# Shaping a minibinder against LptE, substitution by substitution

The target is the LPS-assembly lipoprotein LptE from Nitrospinota: MNYRKQWMGGVKFFVLLITLSGCGYSLSGAGKSQLPSYVHSLSIPVFINGSGQPEIHRDLTDEVRRAFISDGRIRVVDKENGDLLLKGTLNYYAVRAISFNANDLVSEYWVEIGVAVVVTDTVKGKKFLSQNMKSKWNYRVTDNVVTTEQARKDALSQSYNDLSARMVSLLIDRF

The starting design is a helical minibinder of 76 residues: SEKREKEEKELKRRMEKLMKKLKERGISEKVRKKAKKDMDFVLEEFRKGMPLQAGKPLLPLIYRIAIKLDKEEKAQ

The predicted pose of the binder on its target:
């Protein structure tokens, strides 16, 4: 049995493991993140509801938390214990008619969400960033109230995903 | 909350007005029963947390569905 052939098989497995580790390297976030080296954690309390509507601020908060967890370059922690503290305020929620059919019936709406984001650096005790954001997503009216309401919920979900992805980009990628 | 209670009362008031308009227009009882089921759905979603701004537009939709269904029923 040739030791060189067995040794070459072992080297191929090490190269594969190194490449898998390289793919998982982004889990630490340090090498690809634009965050200061002392920042390791983020807390995201429930967004303040400045819209006067009960549904959206909690659902948006959940999606923002999921987006940062899925990104993986910063650890999301409970309460206000993070090195960064992301506070959001849901400024408004609106539903607006945007098109009408031949019978003057609304055929399409927008959902619109306005959010103010303030991130505090709790380690240095100062504001890290502040940004106002808007998202609009259309949905179509159907001849069924249940499916029209589901279309509104789906448009809201798209708005949550849009805002969440932009918050990750803003904070982690510094765009 | 007091705000949600006021909003629910307003939504119910609009639903009552809508039903009255359907009766005045001569919409069939079968179609009005369907419109009532749609209103009950909207009220249920409101109680689960649907914003008033989302619920209010569904009431004109219920009205227009009812008119369409009544026309279709009477054309047969």

The site on LptE includes a helix carrying Val145, Val146, Thr148, Glu149, Arg152 and Lys153, and the loop from Val141 to Asn144 that leads into it. Nearby are the strand residues Tyr93, Val95 and Tyr109, and loops bearing Gly52 to Glu55, Leu105 and Val106. The binder meets this surface with three helices and the loop between the second and third.

Every structure here is modelled, and every effect is computed from the predicted interface rather than measured. Each trial modifies the incumbent, the best design so far, and is compared with it.

## 1. K68F

What does K68F, late in the binder's third helix, do? The design is predicted to bind worse. Lys68 forms a salt bridge with the target's Asp143, whereas phenylalanine finds no lasting partner. The cost could come from the missing charge pair or from an aromatic ring in polar surroundings, and this trial cannot separate the two. The starting design remains the incumbent.

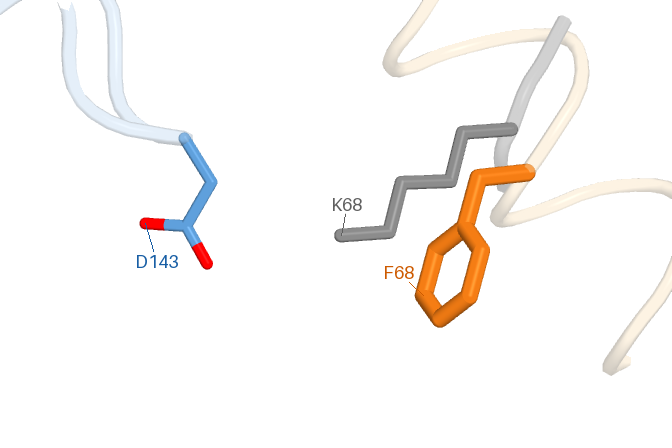
K68F near the target's Asp143, with the old side chain in gray, the new one in orange and target residues in blue. The close-ups each come from a single predicted structure, whose polar contacts are dashed; the text follows the consensus of the predictions, so the two can differ.

## 2. P51N, A54R and R64K

How does the binder fare with P51N in its loop and A54R and R64K in its third helix? It is expected to be a much weaker binder, and the set is dropped.

Asn51 hydrogen-bonds to the backbone of the target's Gly52 and stays against its Gln53, but gives up proline's contact with Tyr93. Ala54 sits against the target's Arg152, while Arg54 only grazes the target's Gln53, Tyr93 and Val95. Lys64 still meets Leu105, and the binder's Leu58 loses Thr148. A long cation beside Arg152 is a plausible problem, though no substitution is isolated.

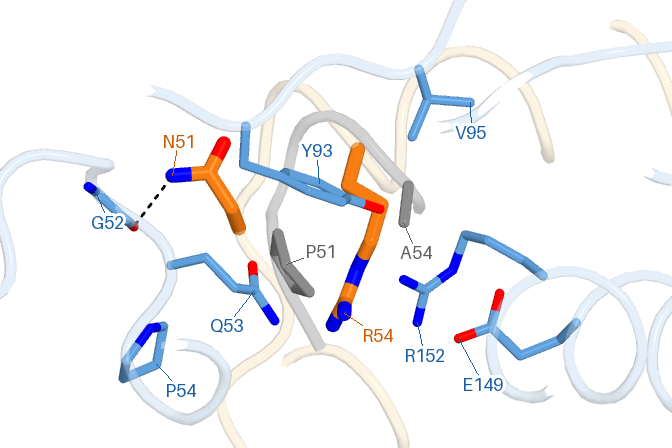
P51N and A54R among the target's Gly52, Gln53, Tyr93, Val95 and Arg152.

## 3. R4M

Does R4M, in the first helix, matter? It is predicted to be harmless, but no improvement, so Arg4 stays. Arginine lies against the target's Pro54, and methionine makes no consistent contact. This touch appears to contribute little.

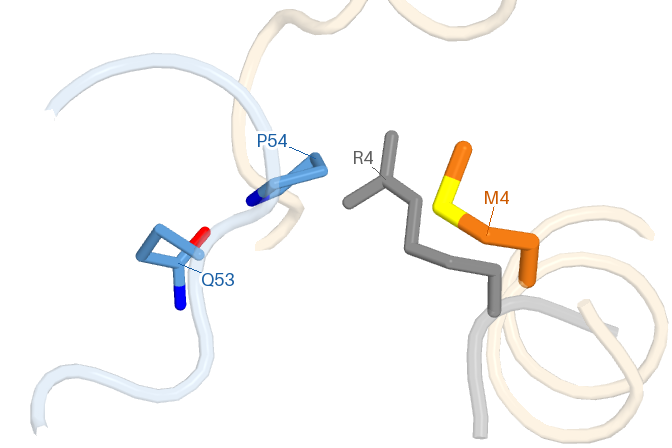
R4M beside the target's Gln53 and Pro54.

## 4. F41H

What follows from F41H in the second helix? Predicted binding gets worse, and Phe41 is retained. Phenylalanine spans the target's Val145, Val146 and Glu149, but histidine reaches only Val146. The smaller, more polar ring probably covers the exposed valines less well.

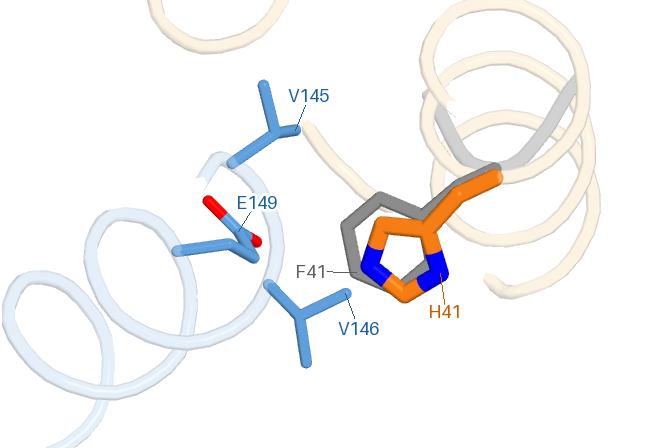
F41H with the target's Val145, Val146 and Glu149.

## 5. D38N

And D38N, one turn earlier in that helix? The design is expected to bind about as well as the incumbent, which stands. Aspartate and asparagine both rest against the target's Val145. They are similar in shape, and valine offers no charge to pair with, so the negative charge seems dispensable.

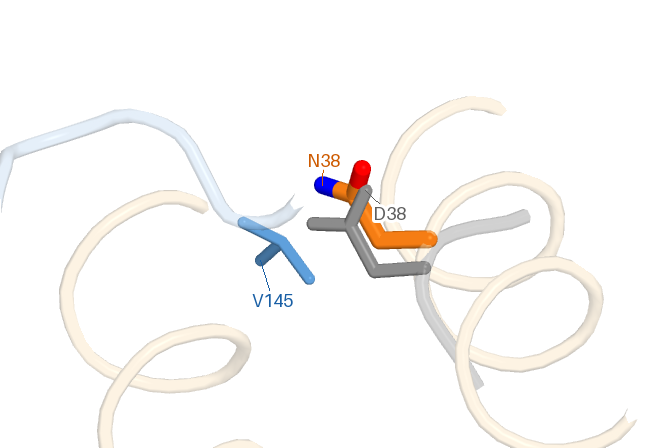
D38N next to the target's Val145.

## 6. K68N

What happens with K68N in the third helix? Predicted binding is essentially unchanged, and Lys68 stays. Asparagine loses the salt bridge to the target's Asp143 and makes no stable contact in its place. Since phenylalanine loses the same bridge, the penalty in trial 1 more likely reflects the bulky hydrophobic ring than the missing charge.

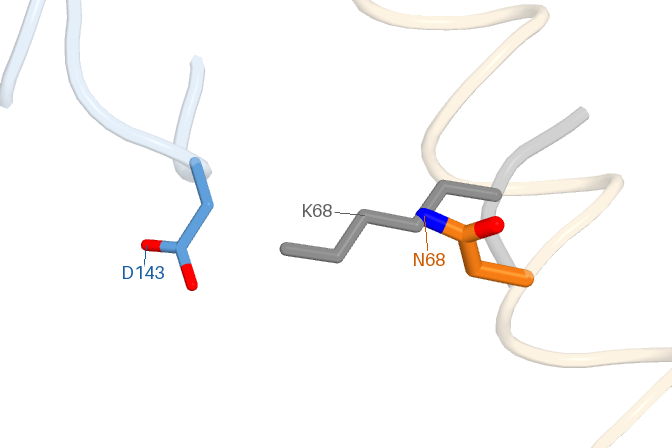
K68N near the target's Asp143.

## 7. E7D, E45L and Q53R

What comes of E7D, E45L and Q53R, one in each helix? Together they are predicted to be harmful, and none is kept.

Asp7 loses glutamate's faint contact with the target's Gln53. Glu45 lies near the like-charged Glu149 of the target but forms a salt bridge with Lys153. Leucine removes both the repulsion and the bridge, and settles against Glu149, which the binder's Phe41 no longer touches. Arg53 preserves the hydrogen bond to the target's Tyr93 backbone, and the binder's Arg64 gains one to the Val106 backbone. The changes around position 45 may outweigh that gain, but the blame cannot be assigned.

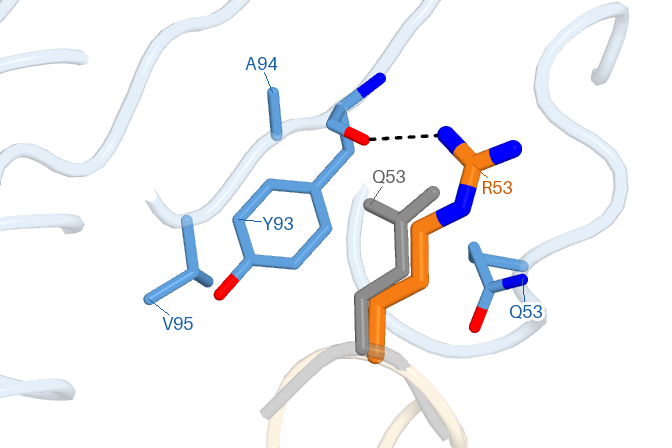
Q53R with the target's Gln53, Tyr93, Ala94 and Val95.

## 8. P51R, P57W and L61T

How do P51R in the loop and P57W and L61T in the third helix work out? The variant is predicted to bind far worse and is discarded. It has no reliable modelled placement, so only the old contacts can guide us.

Pro51 meets the target's Gln53 and Tyr93, Pro57 meets Tyr109, and Leu61 nestles among Val141, Val145 and Thr148. The two larger side chains might crowd the interface, while threonine might underfill leucine's place.

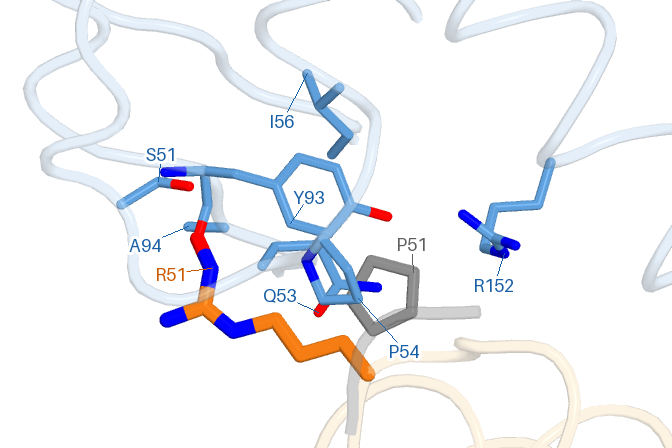
P51R shown with the target's Gln53, Pro54, Tyr93 and Arg152.

## 9. E7D, F41I and E45H

What if E7D in the first helix is combined with F41I and E45H in the second? A much weaker binder is expected, and the incumbent holds.

Asp7 again falls out of touch with the target's Gln53. Ile41 keeps Val146 but loses Val145 and Glu149, as histidine did. His45 leans on Glu149 and lacks the salt bridge to Lys153. The result is consistent with a need for a broad ring at 41, although the other substitutions may share the cost.

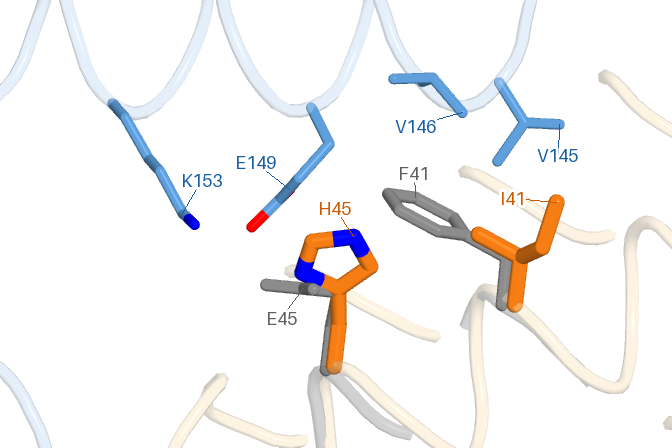
F41I and E45H facing the target's Val145, Val146, Glu149 and Lys153.

## 10. L52Q

What is the effect of L52Q, at the start of the third helix? It is predicted to be neutral and is not adopted. Leu52 only brushes the target's Gln53, while Gln52 hydrogen-bonds to that residue through its own backbone. This bond does not use the new side-chain amide and brings no evident benefit.

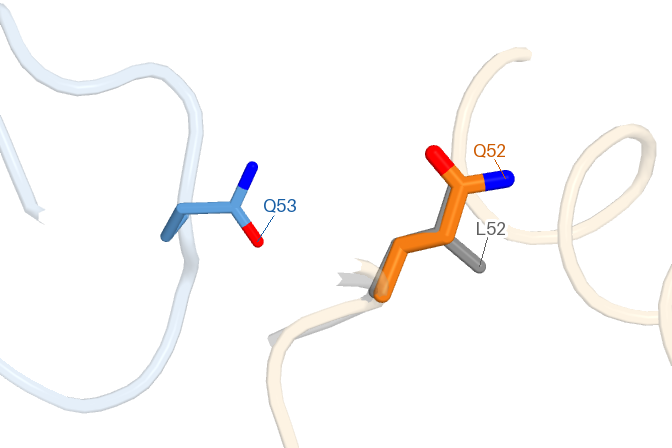
L52Q beside the target's Gln53.

## 11. M50I, Q53T and L61F

Where do M50I in the loop and Q53T and L61F in the third helix lead? They are predicted to be very harmful as a set, and are left behind. The model cannot settle on a trustworthy complex.

In the incumbent, Met50 touches the target's Glu149, the binder's Gln53 hydrogen-bonds to the Tyr93 backbone, and Leu61 fits among Val141, Val145 and Thr148. Phenylalanine may be too large for that space, or the shorter, branched residues at 50 and 53 may fall short of their partners.

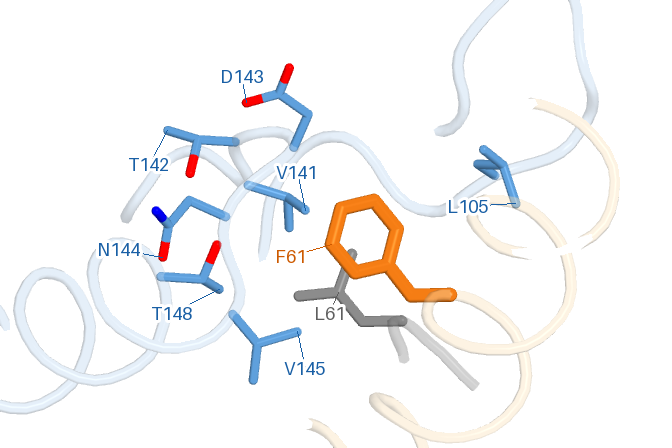
L61F shown with the target's Leu105, Val141, Val145 and Thr148.

## 12. M50F

How does the loop respond to M50F? Predicted binding stays about level, so Met50 remains. Phenylalanine keeps the contact with the target's Glu149 and adds Arg152. The binder's Pro51 also reaches the target's Ile56, and Arg64 bonds to the Val106 backbone. There is apparently room for a ring here, but the added contacts do not translate into a gain.

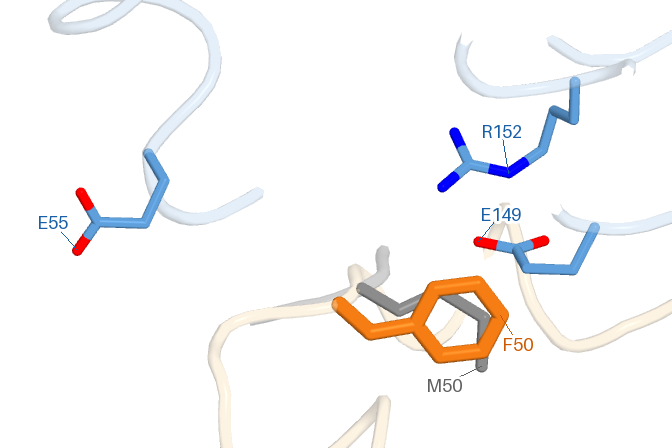
M50F with the target's Glu55, Glu149 and Arg152.

## 13. L52M

Does L52M, in the third helix, change anything? The design is expected to be neither a stronger nor a weaker binder, and Leu52 stays. In place of leucine's glancing contact, Met52 makes the same backbone hydrogen bond to the target's Gln53 that glutamine did. Polar and nonpolar replacements behave alike, suggesting a permissive position.

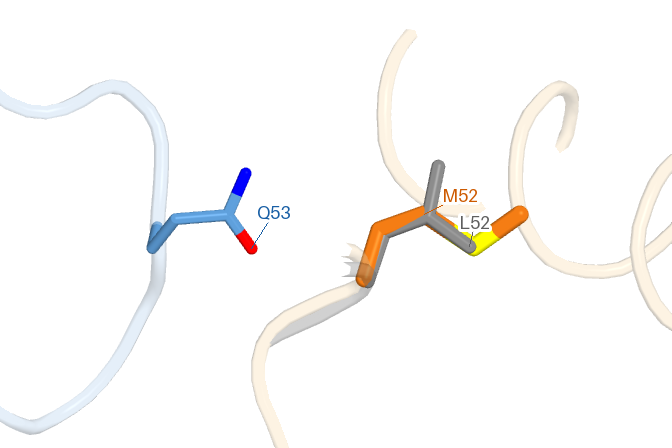
L52M beside the target's Gln53.

## 14. P51V, Q53H and L61E

What about P51V in the loop, with Q53H and L61E in the third helix? Predicted binding falls sharply, and the set is rejected. No dependable binding arrangement emerges.

The original residues supply contacts with the target's Gln53 and Tyr93 from Pro51, a bond to the Tyr93 backbone from the binder's Gln53, and Leu61's cover of Val141, Val145 and Thr148. Burying glutamate's charge in that largely nonpolar patch is a likely difficulty, but it is not tested alone.

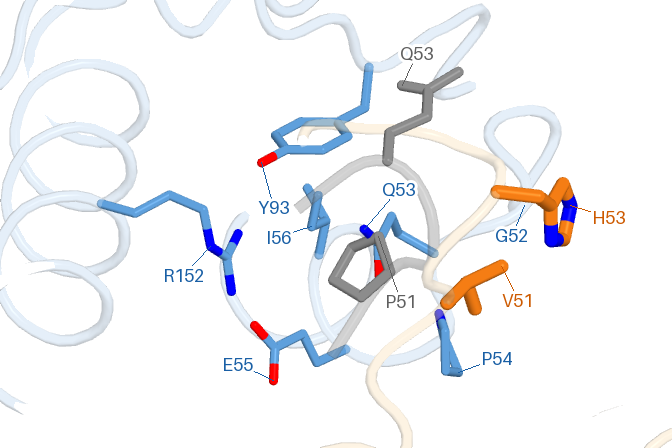
P51V and Q53H shown with the target's Gln53, Pro54, Tyr93 and Arg152.

## 15. P51I

What does P51I do in the loop? It is predicted to be harmless, without displacing the incumbent. Isoleucine keeps proline's contacts with the target's Gln53 and Tyr93 and adds Pro54. Elsewhere, the binder's Leu58 gains Glu149 and Arg64 bonds to the Val106 backbone, while Arg4 loses Pro54 and Ile62 loses Val145.

Proline is therefore not essential here. Tolerance of isoleucine also hints that the similar valine was not the main problem in trial 14.

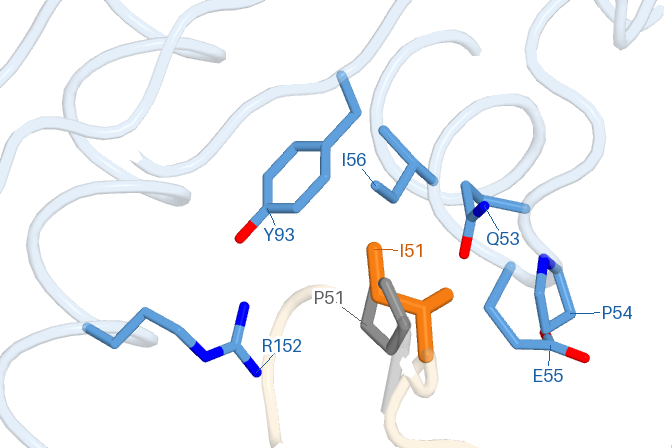
P51I among the target's Gln53, Pro54 and Tyr93.

## 16. P57I

How does P57I, within the third helix, turn out? The design is predicted to bind better and becomes the incumbent. Proline touches only the target's Tyr109, whereas isoleucine reaches Val95 as well. The binder's Gln53 gains a hydrogen bond to the Val95 backbone, and Arg64 one to the Val106 backbone.

Fuller hydrophobic cover of the strands is a likely reason, and removing a proline may also steady the helix. The Arg64 bond is a less convincing explanation, since it also appears in trials that bring no gain.

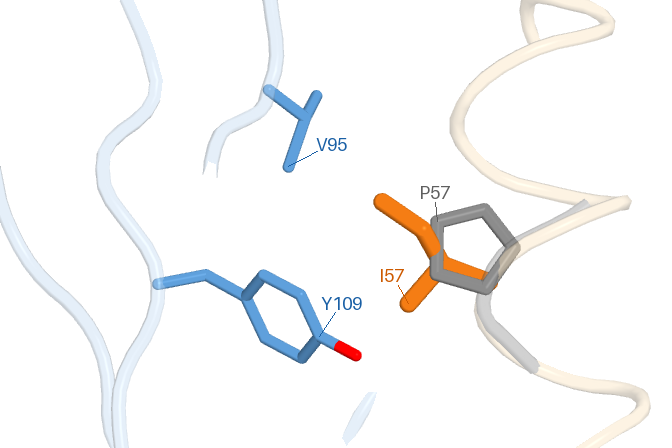
P57I against the target's Val95 and Tyr109.

## 17. R4M, I57A and R64K

What results from R4M in the first helix with I57A and R64K in the third? The variant is expected to be a weaker binder, so the P57I design stands.

Met4 touches the target's Pro54, as arginine does. Ala57 still meets Tyr109 and adds a hydrogen bond to it through its own backbone, but no longer reaches Val95. Lys64 keeps Leu105 and loses the bond to the Val106 backbone. R4M was neutral alone, so suspicion falls on positions 57 and 64, which this trial cannot separate.

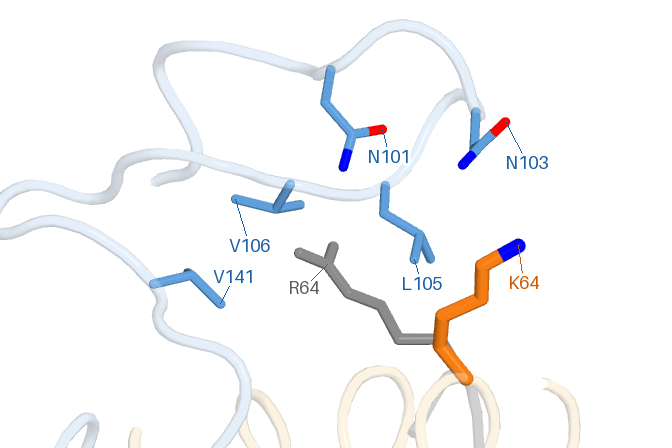
R64K near the target's Leu105, Val106 and Val141.

## 18. I27F, L52F and K56I

What do I27F, in the loop after the first helix, and L52F and K56I, in the third helix, produce? The combination is predicted to be helpful, and this design becomes the incumbent.

Binder positions 27 and 56 make no persistent target contact before or after. Phe52 keeps the backbone hydrogen bond to the target's Gln53 that Leu52 makes in the preceding incumbent. The binder's Arg4 gains a hydrogen bond to that same Gln53, and Leu58 picks up Val145 as Ile62 loses it. These shifts do not clearly explain the gain. The new side chains may act on the binder's own fold, but none can be credited individually.

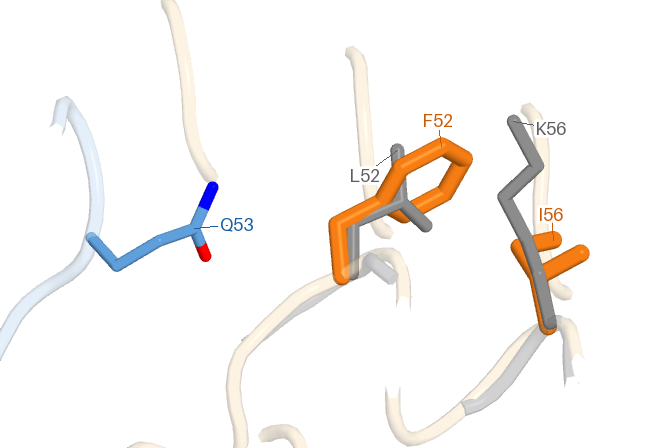
L52F and K56I near the target's Gln53.

## The resulting design

The best design overall carries I27F, L52F, K56I and P57I: SEKREKEEKELKRRMEKLMKKLKERGFSEKVRKKAKKDMDFVLEEFRKGMPFQAGIILLPLIYRIAIKLDKEEKAQ

It is predicted to bind far better than the starting design, with a confidently modelled interface.

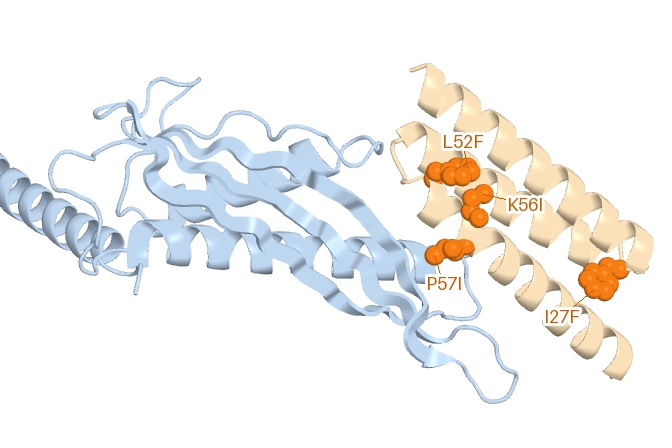
The final complex, with the target in pale blue, the binder in pale orange and side chains that differ from the start as orange spheres.

## What LptE wants from a binder

The predictions favor hydrophobic cover of the target's helix and neighboring strands. At binder position 41 they favor phenylalanine, spanning Val145, Val146 and Glu149. At 57 they favor isoleucine, reaching both Val95 and Tyr109. Leu58 and Leu61 cover Val145 and Thr148, with Leu61 extending to Val141. Every variant that replaces Leu61 is predicted to bind far worse, though always with other substitutions present.

Around this core, the best predicted design keeps a small Ala54 against the target's Arg152, Glu45 paired with Lys153, and Arg64 at Leu105 and Val106. These are sensible to preserve, although none is tested alone. The same caution applies to the favored combination of Phe27, Phe52 and Ile56.

Binder positions 4, 38, 50, 51, 52 and 68 each accept a substitution with little predicted effect, so a contact made or lost need not matter. The predictions argue against histidine at 41 and phenylalanine at 68, and more tentatively against isoleucine at 41, arginine at 54, or trading Leu61 for a polar, charged or bulkier side chain.